Client: My target is an SMI1/KNR4 family protein from Micromonospora zamorensis. The site mixes charged side chains with aromatic rings and prolines, so a binder must cover greasy surface without stranding polar groups. How does a 75-residue minibinder manage that?

The target sequence: MPNDSVARLIELVPPPGGTRPALDWESVEAQLDRTLPDDYKELADVYGAGQFDRYVLVHIPDGSRDYVDLSNAIQQGRERLDYFAARGETLPYRPDELLQVATTDNGDSIYWAAPTGKEPNDWTIVVAGPRDFDEFPEYELGLADFLVEVLSGRLKVEAFPPIFRMNHLDQLCRRVSG

The starting binder: MKERKYFPNDERGREIGLGDYYGDRAVVPVPDMSDEDYERLKERLREVRMTFPDPDKAAEGMKKALDKILKELEQ

Predicted structure:
Amino acid sequence: MPNDSVARLIELVPPPGGTRPALDWESVEAQLDRTLPDDYKELADVYGAGQFDRYVLVHIPDGSRDYVDLSNAIQQGRERLDYFAARGETLPYRPDELLQVATTDNGDSIYWAAPTGKEPNDWTIVVAGPRDFDEFPEYELGLADFLVEVLSGRLKVEAFPPIFRMNHLDQLCRRVSG
Amino acid sequence: MKERKYFPNDERGREIGLGDYYGDRAVVPVPDMSDEDYERLKERLREVRMTFPDPDKAAEGMKKALDKILKELEQ
């Protein structure tokens, strides 16, 4: 299924230069024991380990570093939420329903909300800070659309700094490389 | 509702908002530094955050990492 959301993201935020081989998504999904959303797979192939607006780092399955790697990010997000649950905090989501897919330089987490039985292409986005356990704003968007809405300024996420015009900064997405 | 205070992570706004890790969304100014040093600082802070599920330990670790880097840059 072609992903119009990623096309809109590319129009807004040109990918970093250079050719990248596509990831072997069958192997990635087998290792994760999960199917991932189509928009994420295309986004990851197009951008690689991309840091949008020098602020939002989207994790990829090829993380040469722990903070880049998708599998590690999912585990760390889970452990953070489990820590709060074990201390008696009531979370609006079960920790195993949230899959960390991105992080910000201010330490917020961007999760897929992936409840049992929901198709990956229907997963939504949840944003939470490291001490948030009573409000997890949910956005009825896939990841690519969420990025388009935030980076265009149409969606204001309270946890994020205002996004202003970026034409003088020359980098809307930078590849995180090691 | 808490007031959030952030600055962009670009050359003009080299202030790192440590967000909820300090509990009050503090903005910590950093000195002028090369883009490479700034990205290294952010990388180290990300590594600390990904180490500790306990936000108080993460905040303490990030503060120590920031202090160490700022001291090295004074050399």
């Amino acid at each position: 299924m072609p992903n119009d959301s990623v096309a809109r993201l590319i129009e807004l935020v040109p990918p970093p230069g250079g050719t990248r081989p596509a990831l072997d998504w069958e192997s990635v999904e087998a290792q994760l024991d999960r199917t991932l959303p189509d928009d994420y797979k295309e986004l990851a192939d197009v951008y690689g380990a991309g840091q949008f607006d020098r602020y939002v780092l989207v994790h990829i399955p090829d993380g040469s570093r722990d903070y880049v790697d998708l599998s590690n990010a999912i585990q760390q997000g889970r452990e953070r939420l489990d820590y709060f649950a074990a201390r008696g905090e009531t979370l609006p989501y079960r920790p195993d329903e949230l899959l960390q897919v991105a992080t910000t330089d201010n330490g917020d987490s961007i999760y897929w909300a992936a409840p049992t039985g929901k198709e990956p292409n229907d997963w939504t986005i949840v944003v939470a800070g490291p001490r948030d356990f009573d409000e997890f704003p949910e956005y009825e968007l896939g990841l690519a659309d969420f990025l388009v809405e935030v980076l265009s300024g149409r969606l204001k996420v309270e946890a994020f700094p205002p996004i202003f015009r970026m034409n003088h900064l020359d980098q809307l997405c930078r590849r995180v490389s090691g | 509702m808490k007031e959030r205070k952030y600055f962009p992570n670009d050359e003009r706004g080299r202030e790192i908002g440590l967000g909820d890790y300090y509990g009050d969304r503090a903005v910590v100014p950093v000195p002028d530094m090369s883009d490479e040093d700034y990205e290294r600082l952010k990388e180290r802070l990300r590594e600390v955050r990904m180490t500790f599920p306990d936000p108080d330990k993460a905040a303490e670790g990030m503060k120590k990492a920031l202090d160490k880097i700022l001291k090295e840059l004074e050399q």

Consultant: It lays a long loop, two helices and their connecting turn against the site. All structures and binding changes here are computed, not measured.

Client: Weaker or stronger: the binder with E11Q+R49K+P55S?

Consultant: Much weaker, by prediction, and no reliable pose emerges. In the starting binder, loop residue E11 has no stable contact, R49 in helix 1 hydrogen-bonds to the target's D105 backbone, and P55 in helix 2 rests on the target's Y83, F84 and R131. Disturbing those last two could explain it, but their effects can't be separated.

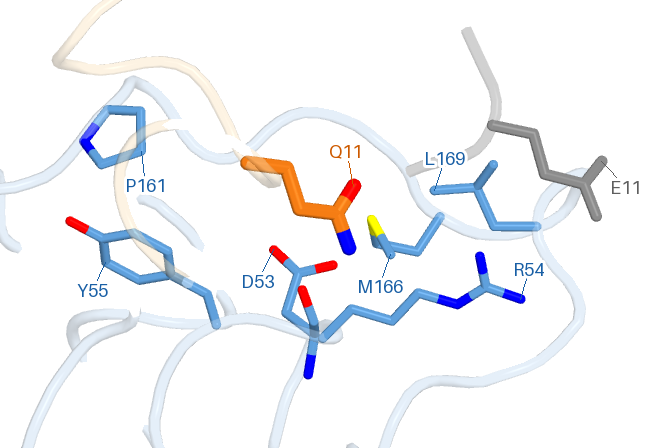
E11Q overlaid on the earlier pose near target R54, Y55 and P161, with the old side chain gray, the new orange and target residues blue. These views use one predicted model apiece and draw its polar contacts as dashes; the text follows the consensus of the predictions, so the two can differ.

Client: Is binding gained or reduced with K42R?

Consultant: Gained, in the model, making this the running best. The arginine in helix 1 keeps lysine's salt bridge to target D105 and hydrogen bond to the target's R54 backbone, and adds a hydrogen bond to target Q51. Its branched tip probably serves more partners at once. Binder R49 also gains a bridge to D105.

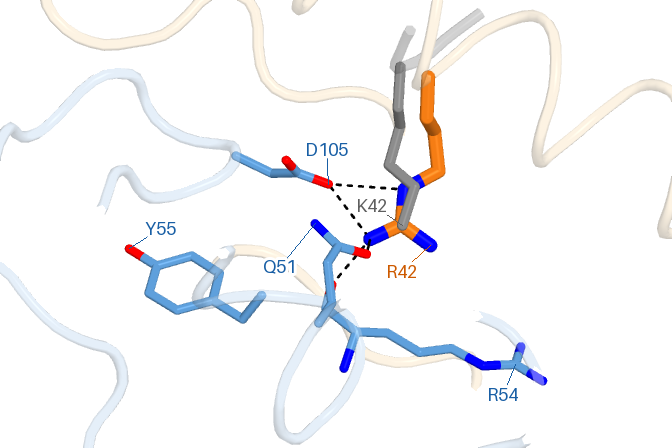
K42R with target Q51, R54 and D105.

Client: What's the verdict on Y6I+E39Y+P53F?

Consultant: Very unfavourable: predicted binding is far weaker, with no trustworthy pose. Beforehand, the binder's Y6 lies on target P161 and P162, its E39 on target R174, and its P53, in the turn, on target E79 and Y83. Any of the substitutions could be responsible.

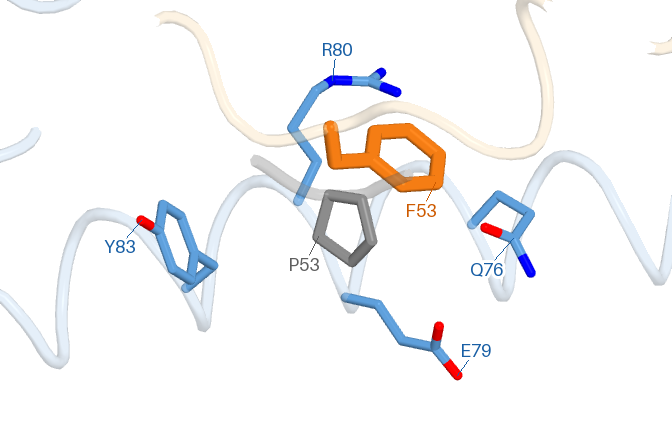
P53F overlaid on the earlier pose, with target E79, R80 and Y83.

Client: Weaker or stronger with N9R+Y21W+R42Q+R46I?

Consultant: Predicted stronger, so all four enter the running best. The pose shifts. In the binder's loop, W21 keeps tyrosine's contacts and adds a hydrogen bond to the target's N106 backbone, while R9 gives up asparagine's bonds to target D53 and only grazes target Y55. In helix 1, Q42 and I46 surrender their salt bridges to target D105, though I46 stays on target Y67. Those bridges appear dispensable in this combination, but no single substitution can claim the gain.

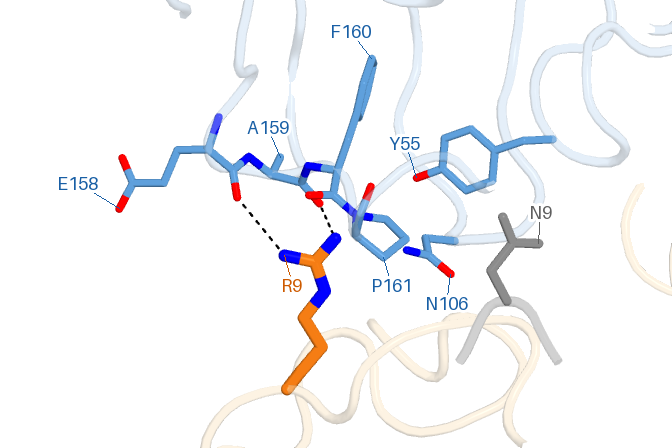
N9R near target Y55 and P161, with the old binder overlaid on the new pose.

Client: Is binding gained or reduced with Y6H+E15L+E43M?

Consultant: Gained, as computed, and this becomes the running best. Binder H6 retains the contact with target P161, adds F160, and hydrogen-bonds to the backbone of target A159 and F160. Binder M43 trades a salt bridge to target R174 for packing on target V176, still touching Y67. Binder L15 merely brushes target D105. As the pose shifts, binder F7 bonds to target N106, and binder R9 to the D105 backbone. Better backbone pairing and nonpolar cover may both contribute.

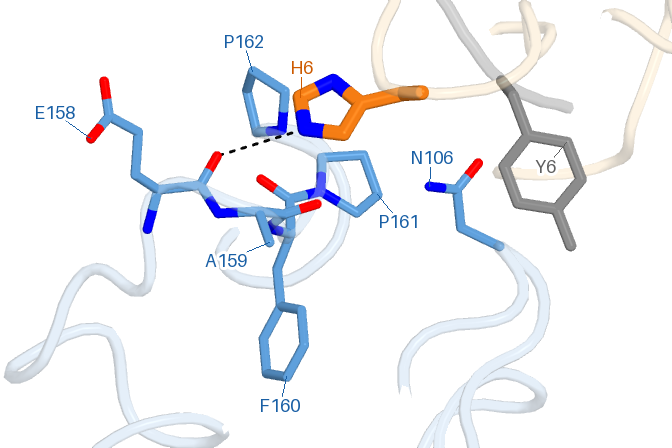
Y6H near target A159, F160 and P161, with the old binder overlaid on the new pose.

Client: What's the verdict on E39Q+E47T+D54W?

Consultant: Unfavourable, with far weaker modelled binding. In helix 1, Q39 exchanges a salt bridge to target R174 for hydrogen bonds around target R175 and S177, and T47 nearly leaves target Y67. In the turn, W54 touches target Y83 without aspartate's hydrogen bond. The new bonds seem poor compensation.

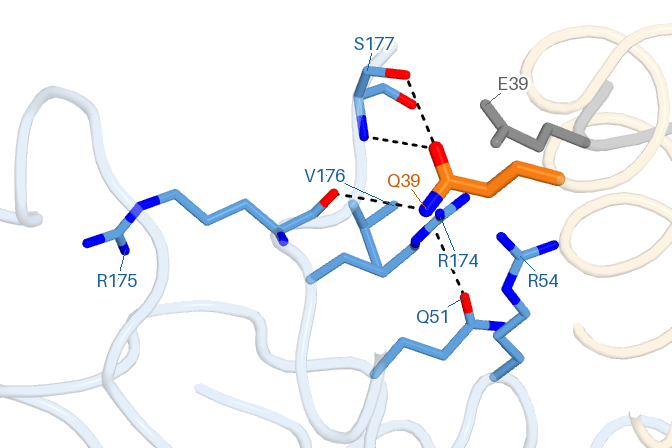
E39Q with target R174, R175 and S177.

Client: Weaker or stronger with R9D+Y22F+Q42K?

Consultant: Weaker, the model says. Binder R9 has been lying across target Y55, P161 and I163 and forming a salt bridge with D105. Aspartate, short and oppositely charged, holds none of that. Binder F22 loses target R131, and the pose moves. Binder K42 makes its own bridge to D105, apparently too little to compensate.

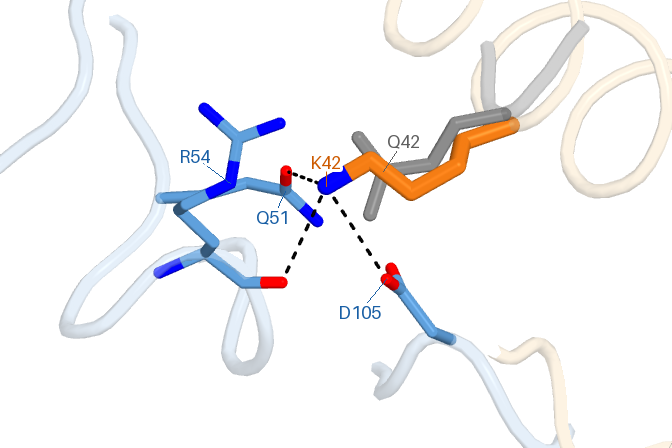
Q42K with target Q51, R54 and D105.

Client: Is binding gained or reduced with D20N+Y38V+E39S+E47D?

Consultant: Sharply reduced, by prediction. In a shifted pose, the binder's N20 loses a backbone hydrogen bond to target R131, and its V38 loses an already faint contact. Binder S39 and D47 find hydrogen bonds to target Q51 and the Y67 backbone, but the bridge to target R174 is gone. That charge pair may matter, though loop contacts suffer too.

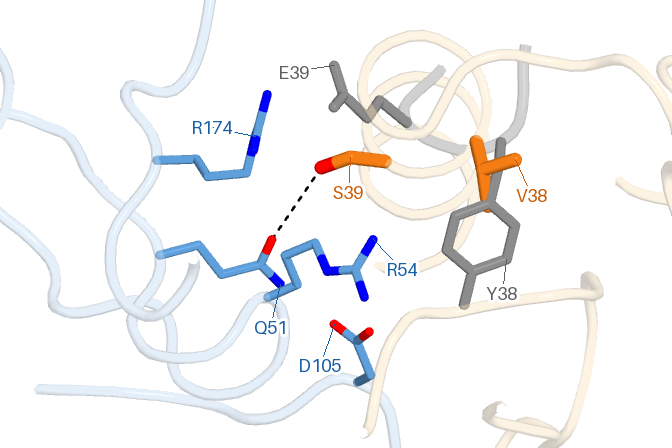
E39S+Y38V with target Q51, R54, D105 and R174.

Client: What's the verdict on R9S+L15V+Y22A+Y38H?

Consultant: Unfavourable, with weaker predicted binding. Binder S9 just skims target R54, and the other three hold no lasting contact in the altered pose. Serine lacks arginine's reach and charge, a plausible cause, although binder A22 also lets go of target R131.

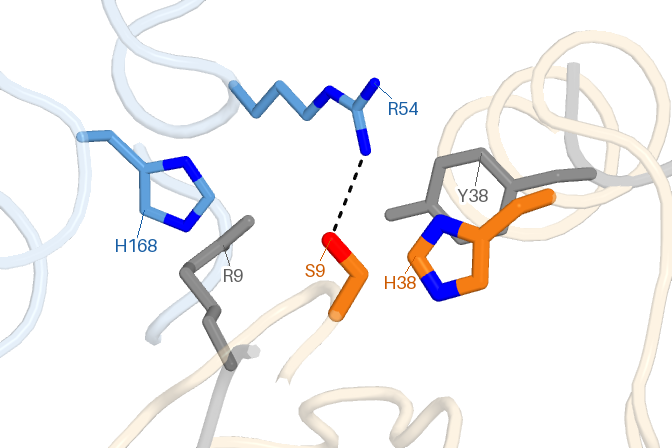
R9S+Y38H near target R54 and H168, with the old binder overlaid on the new pose.

Client: Weaker or stronger with K5E+P53A+P55R?

Consultant: Much weaker, as modelled. Binder E5 gains a salt bridge to target R131, and binder A53 rests on target R80, Y83 and F84. But where binder P55 sat against target F84, P130 and R131, arginine hardly touches R131. Like charges may repel there, and removing two prolines may loosen the turn.

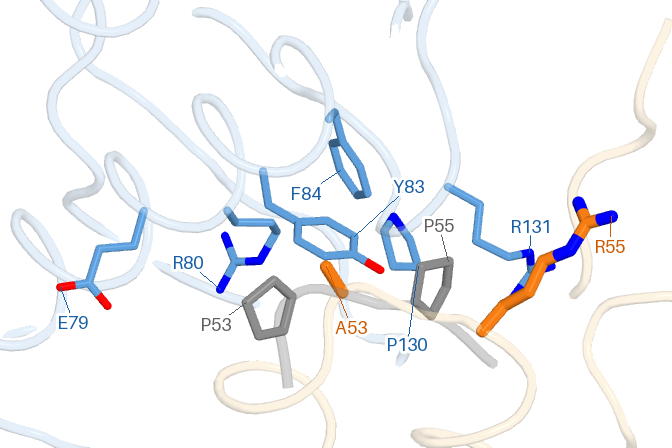
P53A+P55R with target Y83, F84, P130 and R131.

Client: Is binding gained or reduced with G13N+Y22D+M43L+P55L?

Consultant: Greatly reduced, in the prediction. In the binder's loop, N13 bonds to the target's D53 backbone and D22 pairs with target R131. Binder L43 keeps methionine's partners, while binder L55 retains only target P130. I suspect the lost proline, since greasiness alone doesn't reproduce its fit, but this mutant can't prove it.

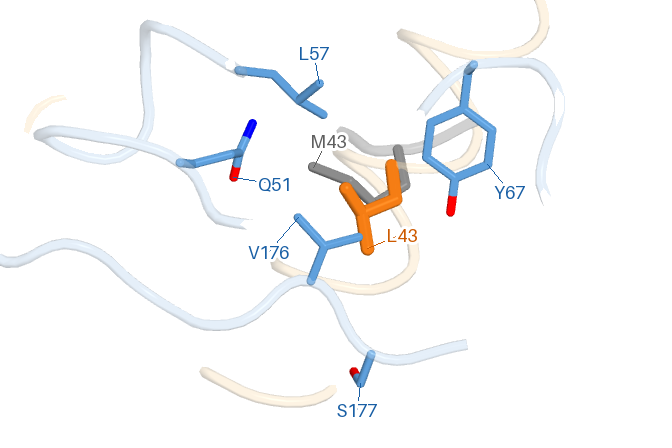
M43L with target L57, Y67 and V176.

Client: What's the verdict on R9D+W21F+E47D?

Consultant: Unfavourable: computed binding weakens, and the pose shifts. Binder D9 again finds no regular partner. Binder F21 still covers target P130 but, having no ring NH, lacks tryptophan's bond to the target's N106 backbone. Binder D47 stays on target Y67. The damage probably lies in the loop.

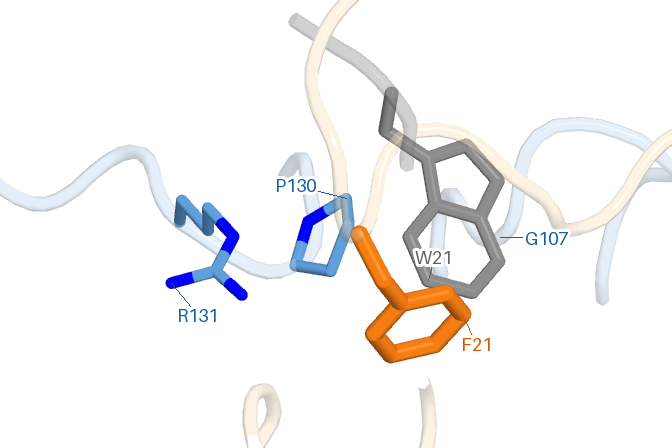
W21F near target G107, P130 and R131, with the old binder overlaid on the new pose.

Client: Weaker or stronger with M50H?

Consultant: Predicted weaker. Methionine in helix 1 nestles among target H59, Y67, A73 and Q76. Histidine hydrogen-bonds to target Q76 and Q100 but abandons the other three residues, and the shifted binder loses several loop hydrogen bonds. This spot seems to prefer a flexible nonpolar chain to a polar ring.

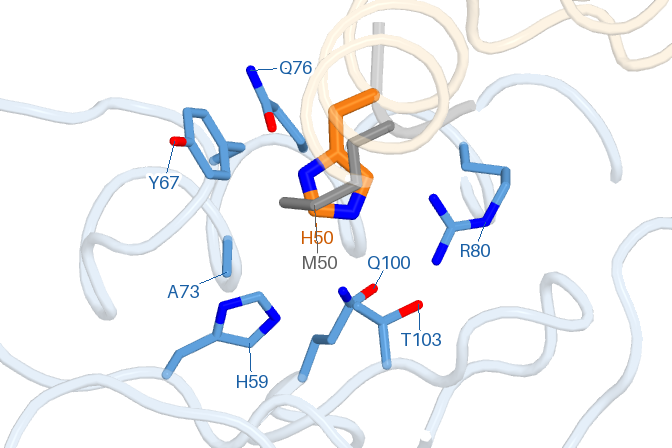
M50H with target H59, Y67, A73, Q76 and Q100.

Client: Is binding gained or reduced with R12N+D54V+P55D?

Consultant: Heavily reduced, according to the model. Binder position 12 stays marginal. Binder V54 moves to target F84, losing the hydrogen bond to Y83, and binder D55 scarcely reaches Y83, forfeiting proline's packing. The pose shifts, perhaps because a charge suits this aromatic patch poorly.

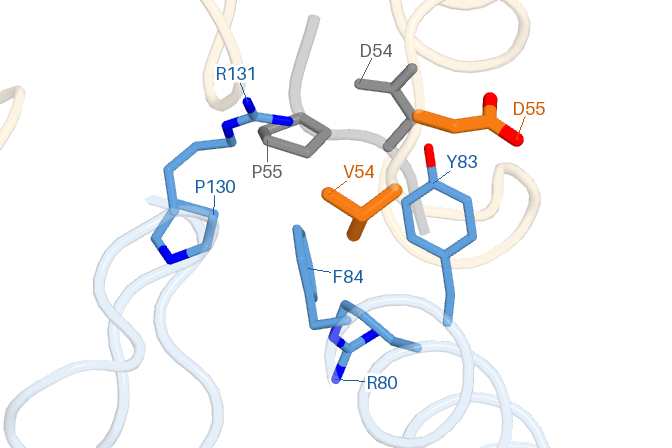
D54V+P55D with target Y83, F84, P130 and R131.

Client: What's the verdict on K5S+R49N+D54M?

Consultant: Strongly unfavourable for predicted binding. Binder S5 gains a backbone hydrogen bond to target N106. Binder N49, shorter than arginine, loses the bond to the target's T104 backbone, and binder M54 touches target Y83 without hydrogen-bonding. Either loss could outweigh the gain.

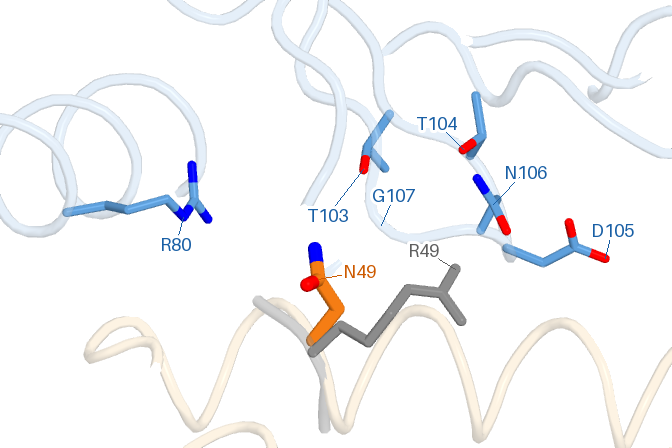
R49N with target T103, T104 and G107.

Client: Weaker or stronger with P53F alone?

Consultant: Far weaker, by prediction. Phenylalanine keeps target E79 and Y83 and adds R80, so local contacts don't explain it. Further away, binder D20 and W21 lose their hydrogen bonds to target R131 and N106. Proline may shape the turn so that the rest of the binder seats properly.

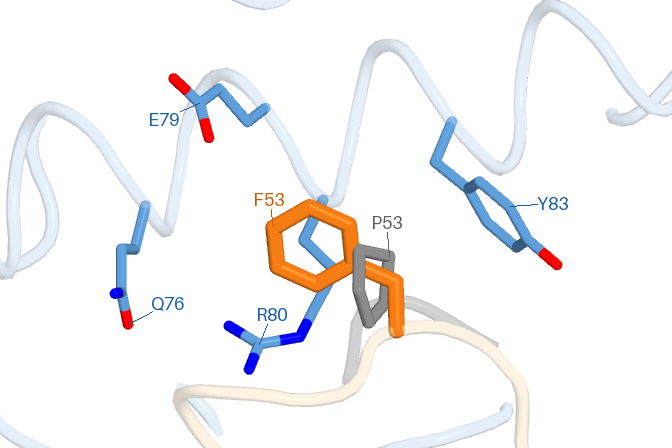
P53F with target Q76, E79, R80 and Y83.

Client: Which design comes out best overall?

Consultant: The one carrying Y6H+N9R+E15L+Y21W+K42Q+E43M+R46I. Its predicted binding is far better than the starting binder's, and its interface is modelled with confidence.

Its sequence: MKERKHFPRDERGRLIGLGDWYGDRAVVPVPDMSDEDYERLQMRLIEVRMTFPDPDKAAEGMKKALDKILKELEQ

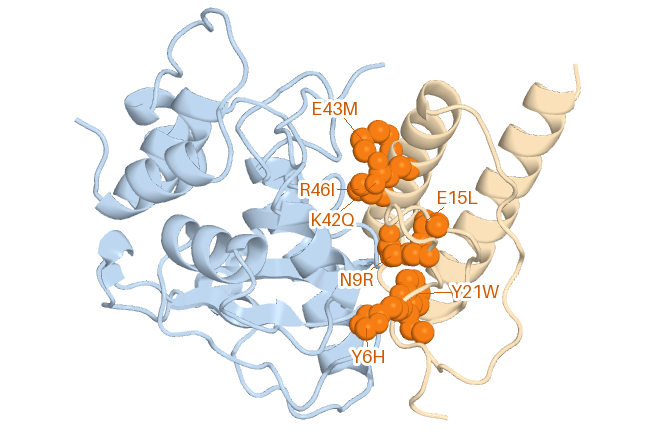
The final complex, with the target pale blue, the binder pale orange and side chains that differ from the start as orange spheres.

Client: So what does this target want from a binder?

Consultant: In the binder's loop, the predictions favor H6 and W21, rings that pack on target P161 and P130 while hydrogen-bonding to target backbone, and a long, positive R9 reaching target D105. Along helix 1, they favor nonpolar M43, I46 and M50 around target Y67, acidic E39 facing target R174, and R49 reaching the target's T104 backbone. Position 42 accepts a long polar chain: arginine beats lysine in the starting context, yet glutamine serves in the best design. Around the turn, they favor binder P53, D54 and P55 against target Y83 and F84.

Most of these preferences come from combined substitutions, so the firmest warnings are against phenylalanine at binder position 53 and histidine at 50. The predictions also discourage shortening R9, replacing D54 or P55, and trading snug packing for an extra hydrogen bond or salt bridge.